# Substitutions in an antibody Fv modelled against carbon monoxide dehydrogenase subunit G

The target, carbon monoxide dehydrogenase subunit G from Bacteroidota (possibly one domain of it): MKIKGNYTLSTTPEIFWQMVMDPDVLEKVTPGIKELKALSPDNYEALSEVKVGPVRGNFKGNLSIKDKVEQEGCTLVIDQKSKMGNVIAEIVMTLAPEGEGQTKVEYTGEAKMSGTLASMGQRIMSGVVSTLSKQFFKSMEAEIAARKA

The starting antibody Fv: VH: QVQLVQSGAEVKKPGASVKVSCKASGYTFTDDIMHWVRQAPGQGLEWMGTIRFSDDYTNYAQKFQGRVSMTRDTSTSTVYMELSSLRYEDTAVYYCARRLKEETGGFGPKPTYGLGYWGQGTLVTVSS VL: QSVLTQPASVSGSPGQSITISCTGTSSNIGGIGIVSWYQQHPGKAPKLMIYENSKRPSGVSSRFSGSKSGNTASLTISGLQAEDEADYYCFSYVNSSRQVFGGGTKLTVL

The two are predicted to dock like this:
Amino acid sequence: MKIKGNYTLSTTPEIFWQMVMDPDVLEKVTPGIKELKALSPDNYEALSEVKVGPVRGNFKGNLSIKDKVEQEGCTLVIDQKSKMGNVIAEIVMTLAPEGEGQTKVEYTGEAKMSGTLASMGQRIMSGVVSTLSKQFFKSMEAEIAARKA
Amino acid sequence: QVQLVQSGAEVKKPGASVKVSCKASGYTFTDDIMHWVRQAPGQGLEWMGTIRFSDDYTNYAQKFQGRVSMTRDTSTSTVYMELSSLRYEDTAVYYCARRLKEETGGFGPKPTYGLGYWGQGTLVTVSS
Amino acid sequence: QSVLTQPASVSGSPGQSITISCTGTSSNIGGIGIVSWYQQHPGKAPKLMIYENSKRPSGVSSRFSGSKSGNTASLTISGLQAEDEADYYCFSYVNSSRQVFGGGTKLTVL
């Protein structure tokens, strides 16, 4: 399954980068997150519960960040297991300024799924991914705004 | 009721190491973070670093990198701060501290960014 | 030297209002840095007075208030009392590895 999307945040690339690279922030803003354990720098074990449309259940596994270029981008590597199947994904995220005080985040990649997740089809799963990424970015914006108030 | 009780005062020689303990009580520790802060005589507060109880994840202030080591024992709810290669300038009161938790309507307490609970402090004197 | 600058001392008379400043940069207070304030009497552990820029813990008098604007955080004490005489520290949390106290301010009540 191919993954593609974007989101424009009301913050600068510098601030967004500082926030997204802080594991305490990731634990607060990641949808459904229950635990985010640091295994080593940029390598985590995540436990989450997802309830988006037909996708429901607990996911557990590795989350890592590589190919970091400060304030410009990175690659997110996802290896998650659930009763509905497994997800392996590699997502390239890029940041660019967009007008005054805004950042456009673009993300592209591929996900390989097994089990029930694989049988749902691309349209359903694209909707799930869109919902989760929108929740993530909205929560990130709220966290940034709370820090400035 | 959260309480932080620290080990007693220590006298050390230059070049030695010191290990200060901080025992927490009053609730079950899961994903909380303990801070270490020191204060030299007549000086201000200085942040040293943190340790997370759940996974032993540590962050140290750059000044202390290579000399400080923080560990924890989840079975006794105790954290330790060890400072090595002691100098006269390391004479200070060493505090453990943890974040205030805030009630959030039916969801139970959540941690904040304020250090609401402090140990009594441990004086470490470095002298020859 | 701390990256957060506080005046070394401030003074006031009983009943007055005073403000203690804590000035940083756009990389901390002016950005995503969250500020807390601590009161310390001689020989005692610090006490949290303000957290998350402007919140008061339970049991802290409403005479204490916090704010931030631009690169500066402020602690305001209204109705100054003798027991307010202490050292006051600001603290900025930017992320897990970037946390720092200000140099401290000695408040004297005349």

Binder residues carry the prefix H: (heavy chain) or L: (light chain), target residues carry none, and numbering is sequential along each chain. All structures and outcomes here come from a structure prediction model and are untested by experiment.

In the starting complex, CDR-L1 covers a patch around the helical residues I15 and Q18. Several binder residues converge on R147, near the target's C-terminus, while CDR-H2 and CDR-L3 meet the helix bearing the acidic D24 and E27. CDR-H2 also reaches A38. Each step modifies the template, meaning the best design up to that point.

## The light-chain loops and the contacts at D24 and R147

Step 1 combines H:R52M, H:Y113E and L:I32Y. In the template, H:R52 forms a salt bridge with D24, H:Y113 hydrogen-bonds to R147, and L:I32 rests against I15, Q18 and M19. Relative to the template, predicted affinity is lowered. The model cannot place the variant reliably, so no new contacts can be read. Methionine cannot sustain the salt bridge, but any of the three changes could be responsible.

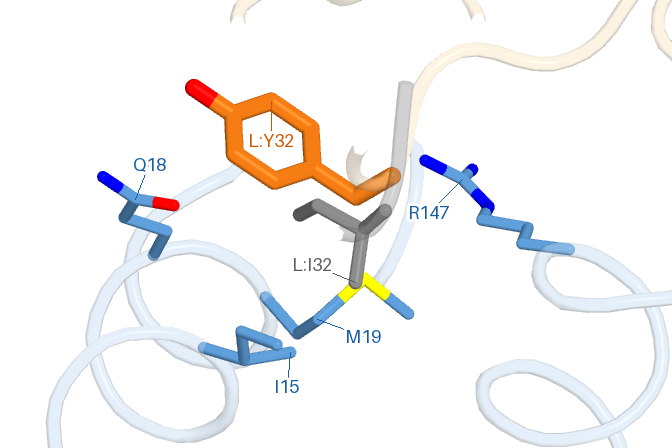
L:I32Y beside I15, Q18, M19 and R147, with the old side chain in gray, the new one in orange and target residues in blue. Each close-up shows one of several predicted models, with close polar atoms joined by dashes; the text goes by what most predictions agree on, which may be fewer bonds.

Step 2 introduces H:I33F, H:Y113I and L:G33V. H:I33 grazes D24, H:Y113 bonds to R147, and L:G33 lies at the edge of R147. According to the model, the combination likely diminishes binding. Its position on the target is uncertain. Isoleucine lacks the tyrosine hydroxyl and the other two substitutions add bulk, effects this step cannot separate.

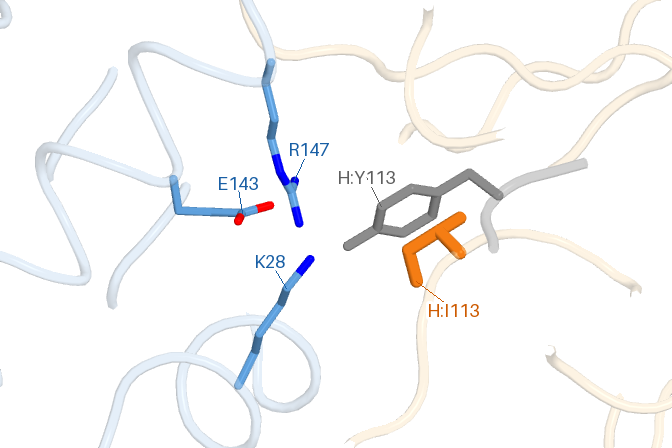
H:Y113I with K28, E143 and R147.

Step 3 makes L:G33L alone, replacing the CDR-L1 glycine that brushes R147. If the binder takes on this leucine, its engagement with the target is expected to be impaired. No dependable complex emerges. Glycine permits backbone conformations that leucine and valine disfavor, so the loop may need it to hold its shape.

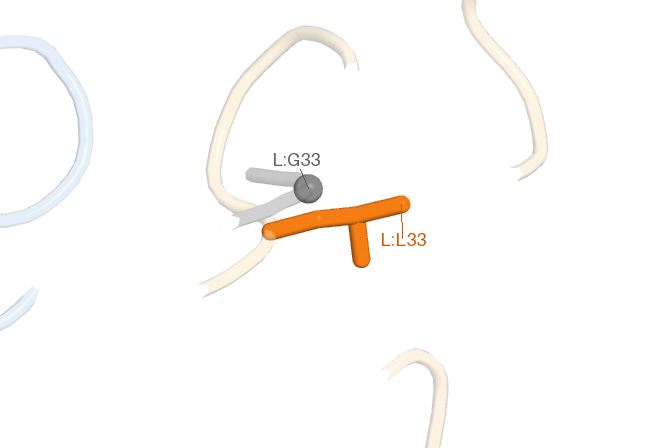
L:G33L, with no target residue near enough to be drawn.

Step 4 tests L:I32W, at the isoleucine lying against I15, Q18 and M19. It can be regarded as a downgrade to predicted binding. The variant has no well-defined placement. Tryptophan is hydrophobic too, but its broad, rigid ring may not fit a surface that accommodates a compact, branched side chain.

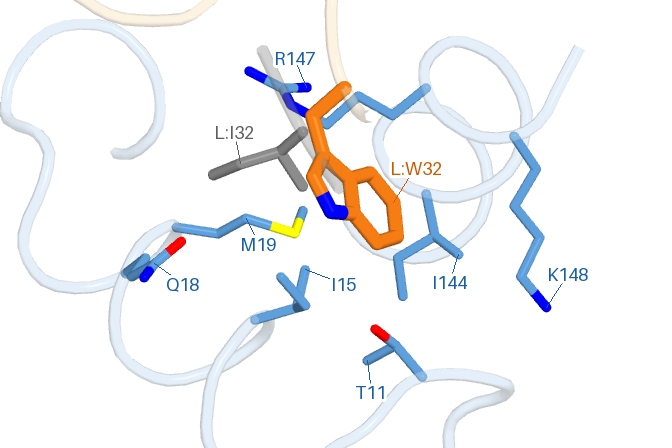
L:I32W among target residues including I15, Q18, M19 and R147.

Step 5 combines H:Y113Q, L:G31W and L:I34E. H:Y113 bonds to R147, L:G31 just reaches K148, and L:I34 lies against R147. The variant is predicted to bind less avidly than the template. Its orientation is unresolved. Glutamate could in principle pair with R147, but it gives up the isoleucine's nonpolar surface, and the accompanying changes obscure its role.

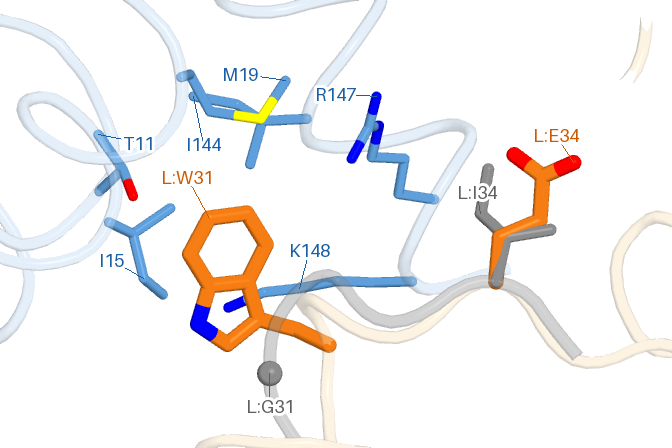
L:G31W and L:I34E near I15, R147 and K148, with the variant laid onto the earlier design's pose.

Step 6 isolates L:I32Y from step 1, again replacing the side chain that meets I15, Q18 and M19. Computed binding places it below the template. The model does not settle on a complex. Tyrosine alone thus suffices for a loss, and together with tryptophan it suggests that this patch has little room for large aromatic rings.

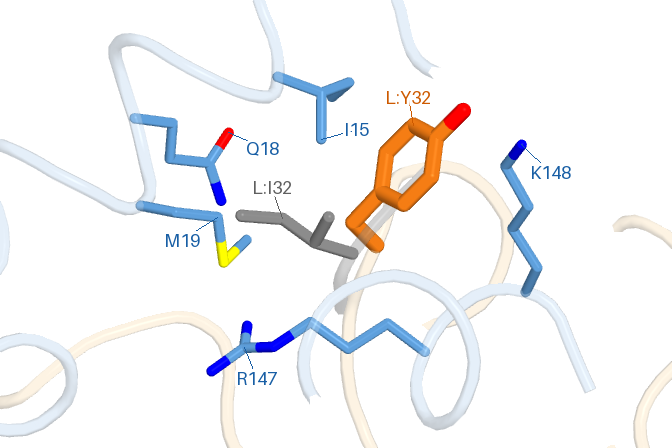
L:I32Y with I15, Q18, M19, R147 and K148.

Step 7 makes L:N95K in CDR-L3, where the asparagine has only a glancing contact with D22. Relative to the template, modelled affinity falls. No trustworthy geometry is obtained, and the contacts do not explain the result. A lysine near an aspartate looks complementary, but proximity does not guarantee a salt bridge.

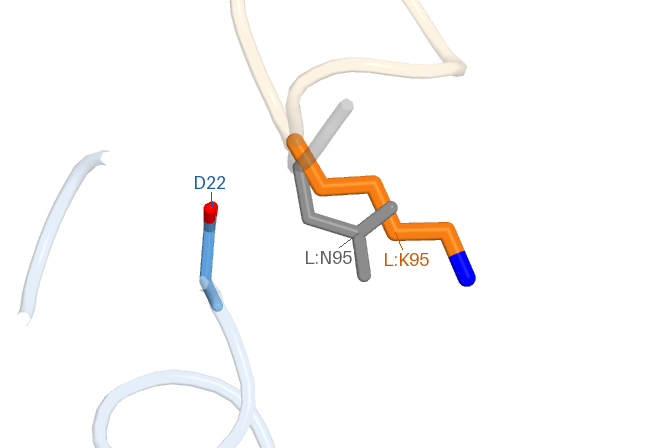
L:N95K beside D22.

Step 8 brings together L:G31K, L:I34E and L:Y93W. L:G31 skims K148, L:I34 leans on R147, and L:Y93 hydrogen-bonds to D24. The model indicates that the set likely weakens binding. The docking is unreliable, but possible costs include a positive charge near K148 and loss of the tyrosine hydroxyl. L:I34E recurs from step 5, again without being isolated, and the starting design remains the template.

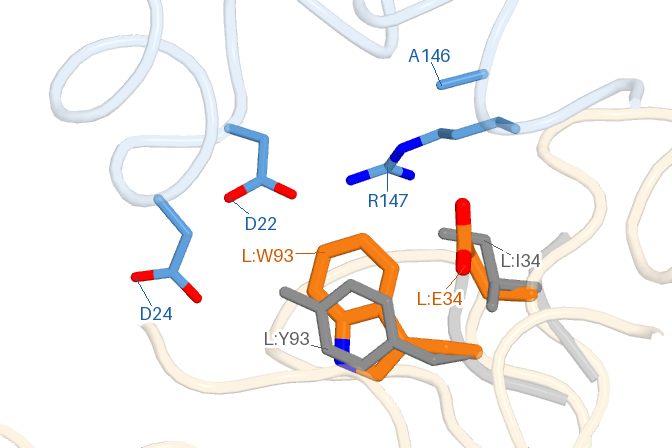
L:Y93W and L:I34E near D22, D24, A146 and R147, with the variant laid onto the earlier design's pose.

## CDR-H2, CDR-H3 and the light-chain rim

Step 9 makes H:D55V in CDR-H2, where the aspartate hydrogen-bonds to the backbone of A38. With this valine, engagement with the target is predicted to be enhanced. H:V55 gives up that bond and rests against L39. Aspartate may simply fit this spot poorly, its hydrogen bond contributing little. The variant becomes the template.

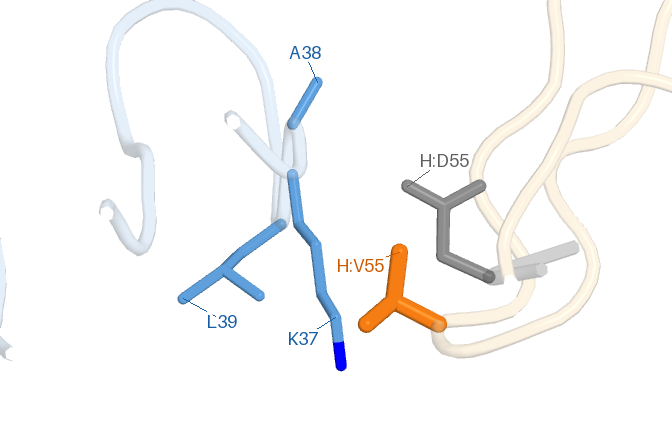
H:D55V with K37, A38 and L39.

Step 10 combines H:Y57F, H:K110G and L:G31F. H:Y57 lies along A38, S40 and P41, H:K110 hydrogen-bonds to the K28 backbone, and L:G31 grazes R147 and K148. The set amounts to a large downgrade to predicted binding. The model loses any firm placement. Removing the lysine side chain may loosen CDR-H3, although the lost hydroxyl and the added ring are also candidates.

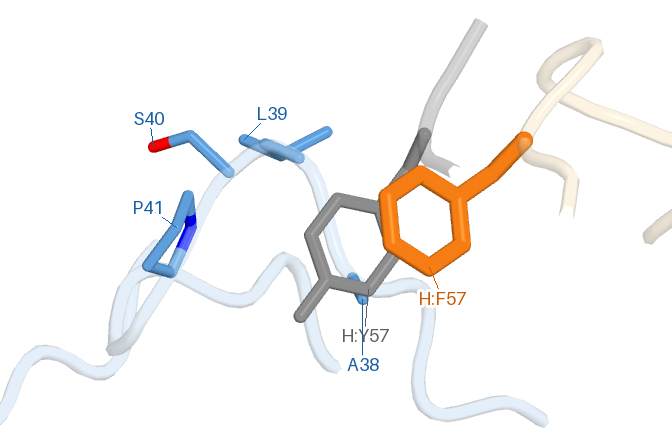
H:Y57F with A38, L39, S40 and P41.

Step 11 pairs H:Y113E with L:I32R. H:Y113 bonds to R147, while L:I32 contacts I15, Q18 and M19 and uses its backbone to hydrogen-bond to R147. The variant is expected to bind far less avidly than the template. No new contacts can be assigned with confidence. Arginine puts a long, charged side chain on a largely nonpolar patch near R147, which plausibly hurts, but H:Y113E may share the cost.

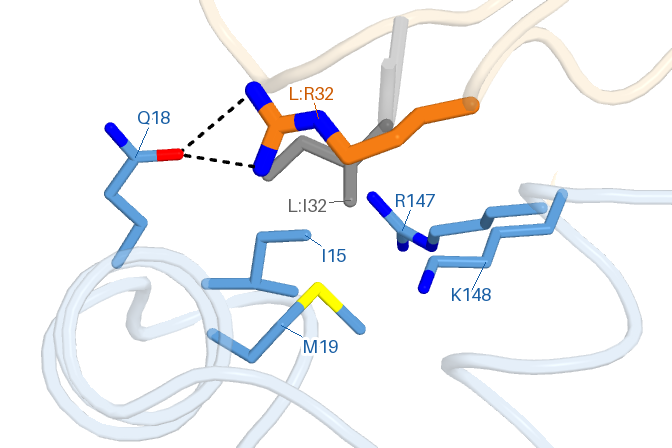
L:I32R with I15, Q18, M19, R147 and K148.

Step 12 introduces H:F107Y, H:P111W and L:N53K. H:F107 has no persistent target contact, H:P111 only skims E27, and L:N53 hydrogen-bonds to the R147 backbone. The prediction places this variant above the template.

H:W111 lies against D24 and K28 and hydrogen-bonds to E27, and nearby H:P109 gains contact with E27 and K28. L:K53 rests on A149 and bonds to its backbone. H:Y107 still has no steady partner, and L:I32 loses touch with I15. Tryptophan plausibly suits this helix by offering both a broad face and a hydrogen-bond donor, though its share of the gain is not isolated. All three substitutions are carried forward.

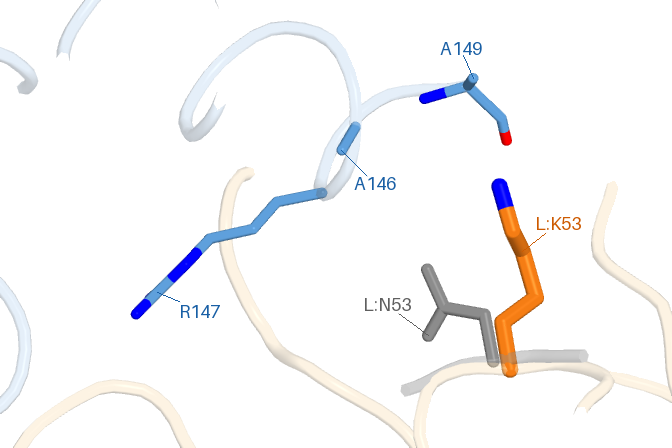
L:N53K with A146, R147 and A149.

Step 13 makes H:V55E, at a valine that now only brushes A38 and L39. Relative to the template, predicted affinity is essentially neither raised nor lowered. H:E55 finds no lasting partner, and the framework residue L:K68 loses its contact with the side of K148. Since glutamate is tolerated, the gain in step 9 probably reflects neither charge removal alone nor a need for a hydrophobic residue. The template keeps valine.

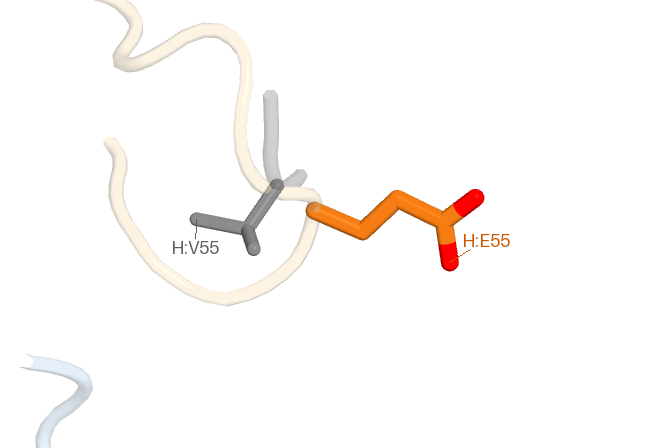
H:V55E, with the old binder laid onto the new pose and no target residue close enough to draw.

Step 14 pairs H:V55Q with L:G31P. The valine lightly touches A38 and L39, and the glycine lightly touches R147 and K148. According to the model, the pair likely enhances binding.

H:Q55 hydrogen-bonds to the L36 backbone and lies against K37, while L:P31 meets I15. H:R52 gains a salt bridge with E27, H:S54 bonds to E35, and H:K110 bonds to the K28 backbone. H:Y57 leaves S40 and P41, and H:P109 leaves E27. A long, neutral amide may suit the exposed strand backbone, and proline may stiffen CDR-L1, but neither is tested alone. Both enter the template.

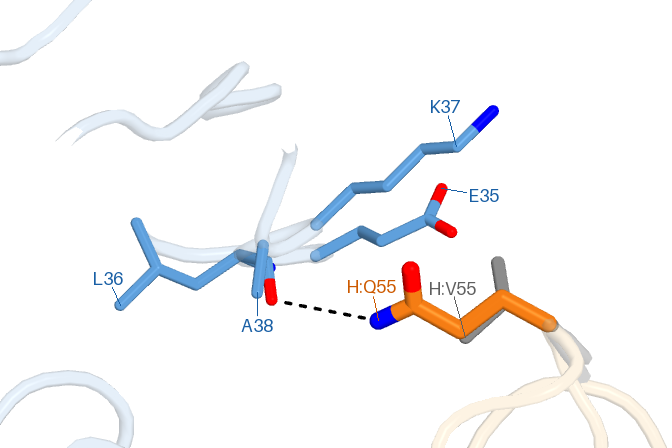
H:V55Q with E35, L36, K37 and A38, the old binder laid onto the new pose.

Step 15 makes H:R99S in CDR-H3, replacing an arginine that forms a salt bridge with D24. If the binder takes on this serine, its modelled engagement is enhanced.

H:S99 has no stable target contact. However, H:K110 gains a salt bridge with E27 and lies against K28, and H:W111 settles against D24. The hydrogen bonds from H:S54 to E35 and from H:K110 and H:W111 to K28 are lost. A smaller residue may let the loop seat better, and with H:R52 also serving D24, the arginine may be dispensable. The serine is retained.

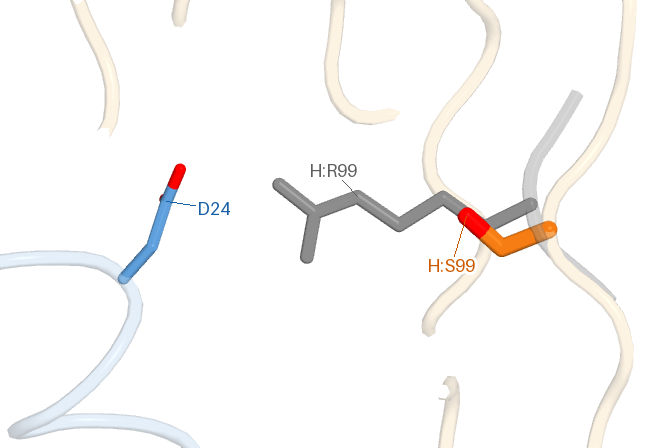
H:R99S beside D24.

Step 16 combines H:D31K, H:R52F and H:Y57F. H:D31 sits near the like-charged E27, H:R52 forms salt bridges with D24 and E27, and H:Y57 grazes P23 and D24. This set is a marked downgrade to predicted binding. The complex is no longer placed with confidence. Losing the arginine's charge pairing may outweigh any relief of repulsion at H:D31, consistent with step 1, though neither step isolates H:R52.

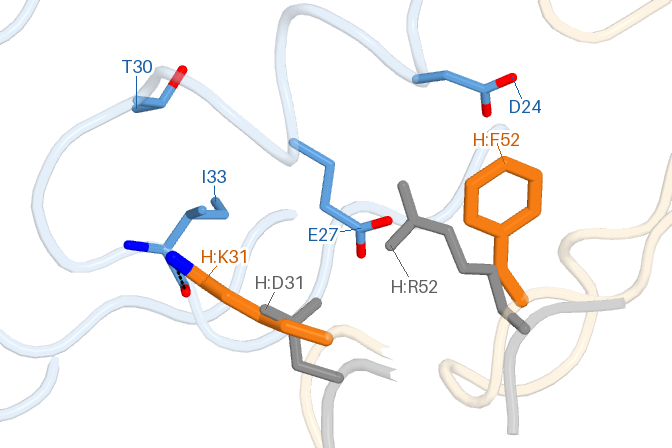
H:D31K and H:R52F with D24, E27, T30 and I33.

## The assembled interface

The best design is the template from step 15, which carries H:D55Q, H:R99S, H:F107Y, H:P111W, L:G31P and L:N53K. Its interface is modelled with confidence, and its predicted binding is far better than that of the starting Fv.

Its sequence is: VH: QVQLVQSGAEVKKPGASVKVSCKASGYTFTDDIMHWVRQAPGQGLEWMGTIRFSQDYTNYAQKFQGRVSMTRDTSTSTVYMELSSLRYEDTAVYYCARSLKEETGGYGPKWTYGLGYWGQGTLVTVSS VL: QSVLTQPASVSGSPGQSITISCTGTSSNIGPIGIVSWYQQHPGKAPKLMIYEKSKRPSGVSSRFSGSKSGNTASLTISGLQAEDEADYYCFSYVNSSRQVFGGGTKLTVL

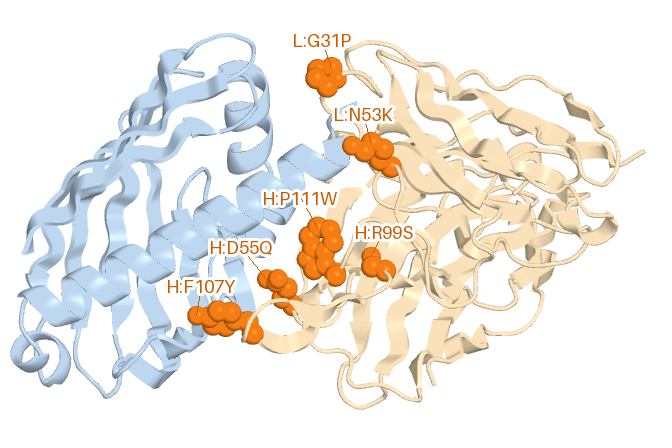
The whole final complex, with the target in pale blue, the binder in pale orange and side chains that differ from the start as orange spheres.

## What the target asks of a binder

At the helix bearing D24, E27 and K28, the predictions favor positive charges beside a large aromatic donor. H:R52 pairs with both acids, H:K110 pairs with E27, and H:W111 covers D24 and K28 while bonding to E27. More charge is not always better, since serine outperforms arginine at H:99.

Tyrosines supply hydrogen bonds around this core. In the final model, H:Y107 reaches Q135, H:Y113 reaches E143 and L:Y93 reaches D22. Position H:55 is more permissive, and its glutamine ends up against E35.

At I15 and Q18, compact nonpolar residues are favored, with L:P31 beside L:I32. Along the C-terminal stretch, L:I34 covers A146 and R147, while L:K53 and L:K68 donate hydrogen bonds to the target backbone.

The predictions argue most directly against large aromatics at L:32, leucine in place of L:G33 and lysine at L:95. Replacing H:R52, H:K110, H:Y113, L:I34 or L:Y93 also accompanies weaker predicted binding, but only in combinations, so the case for keeping each of them is less certain.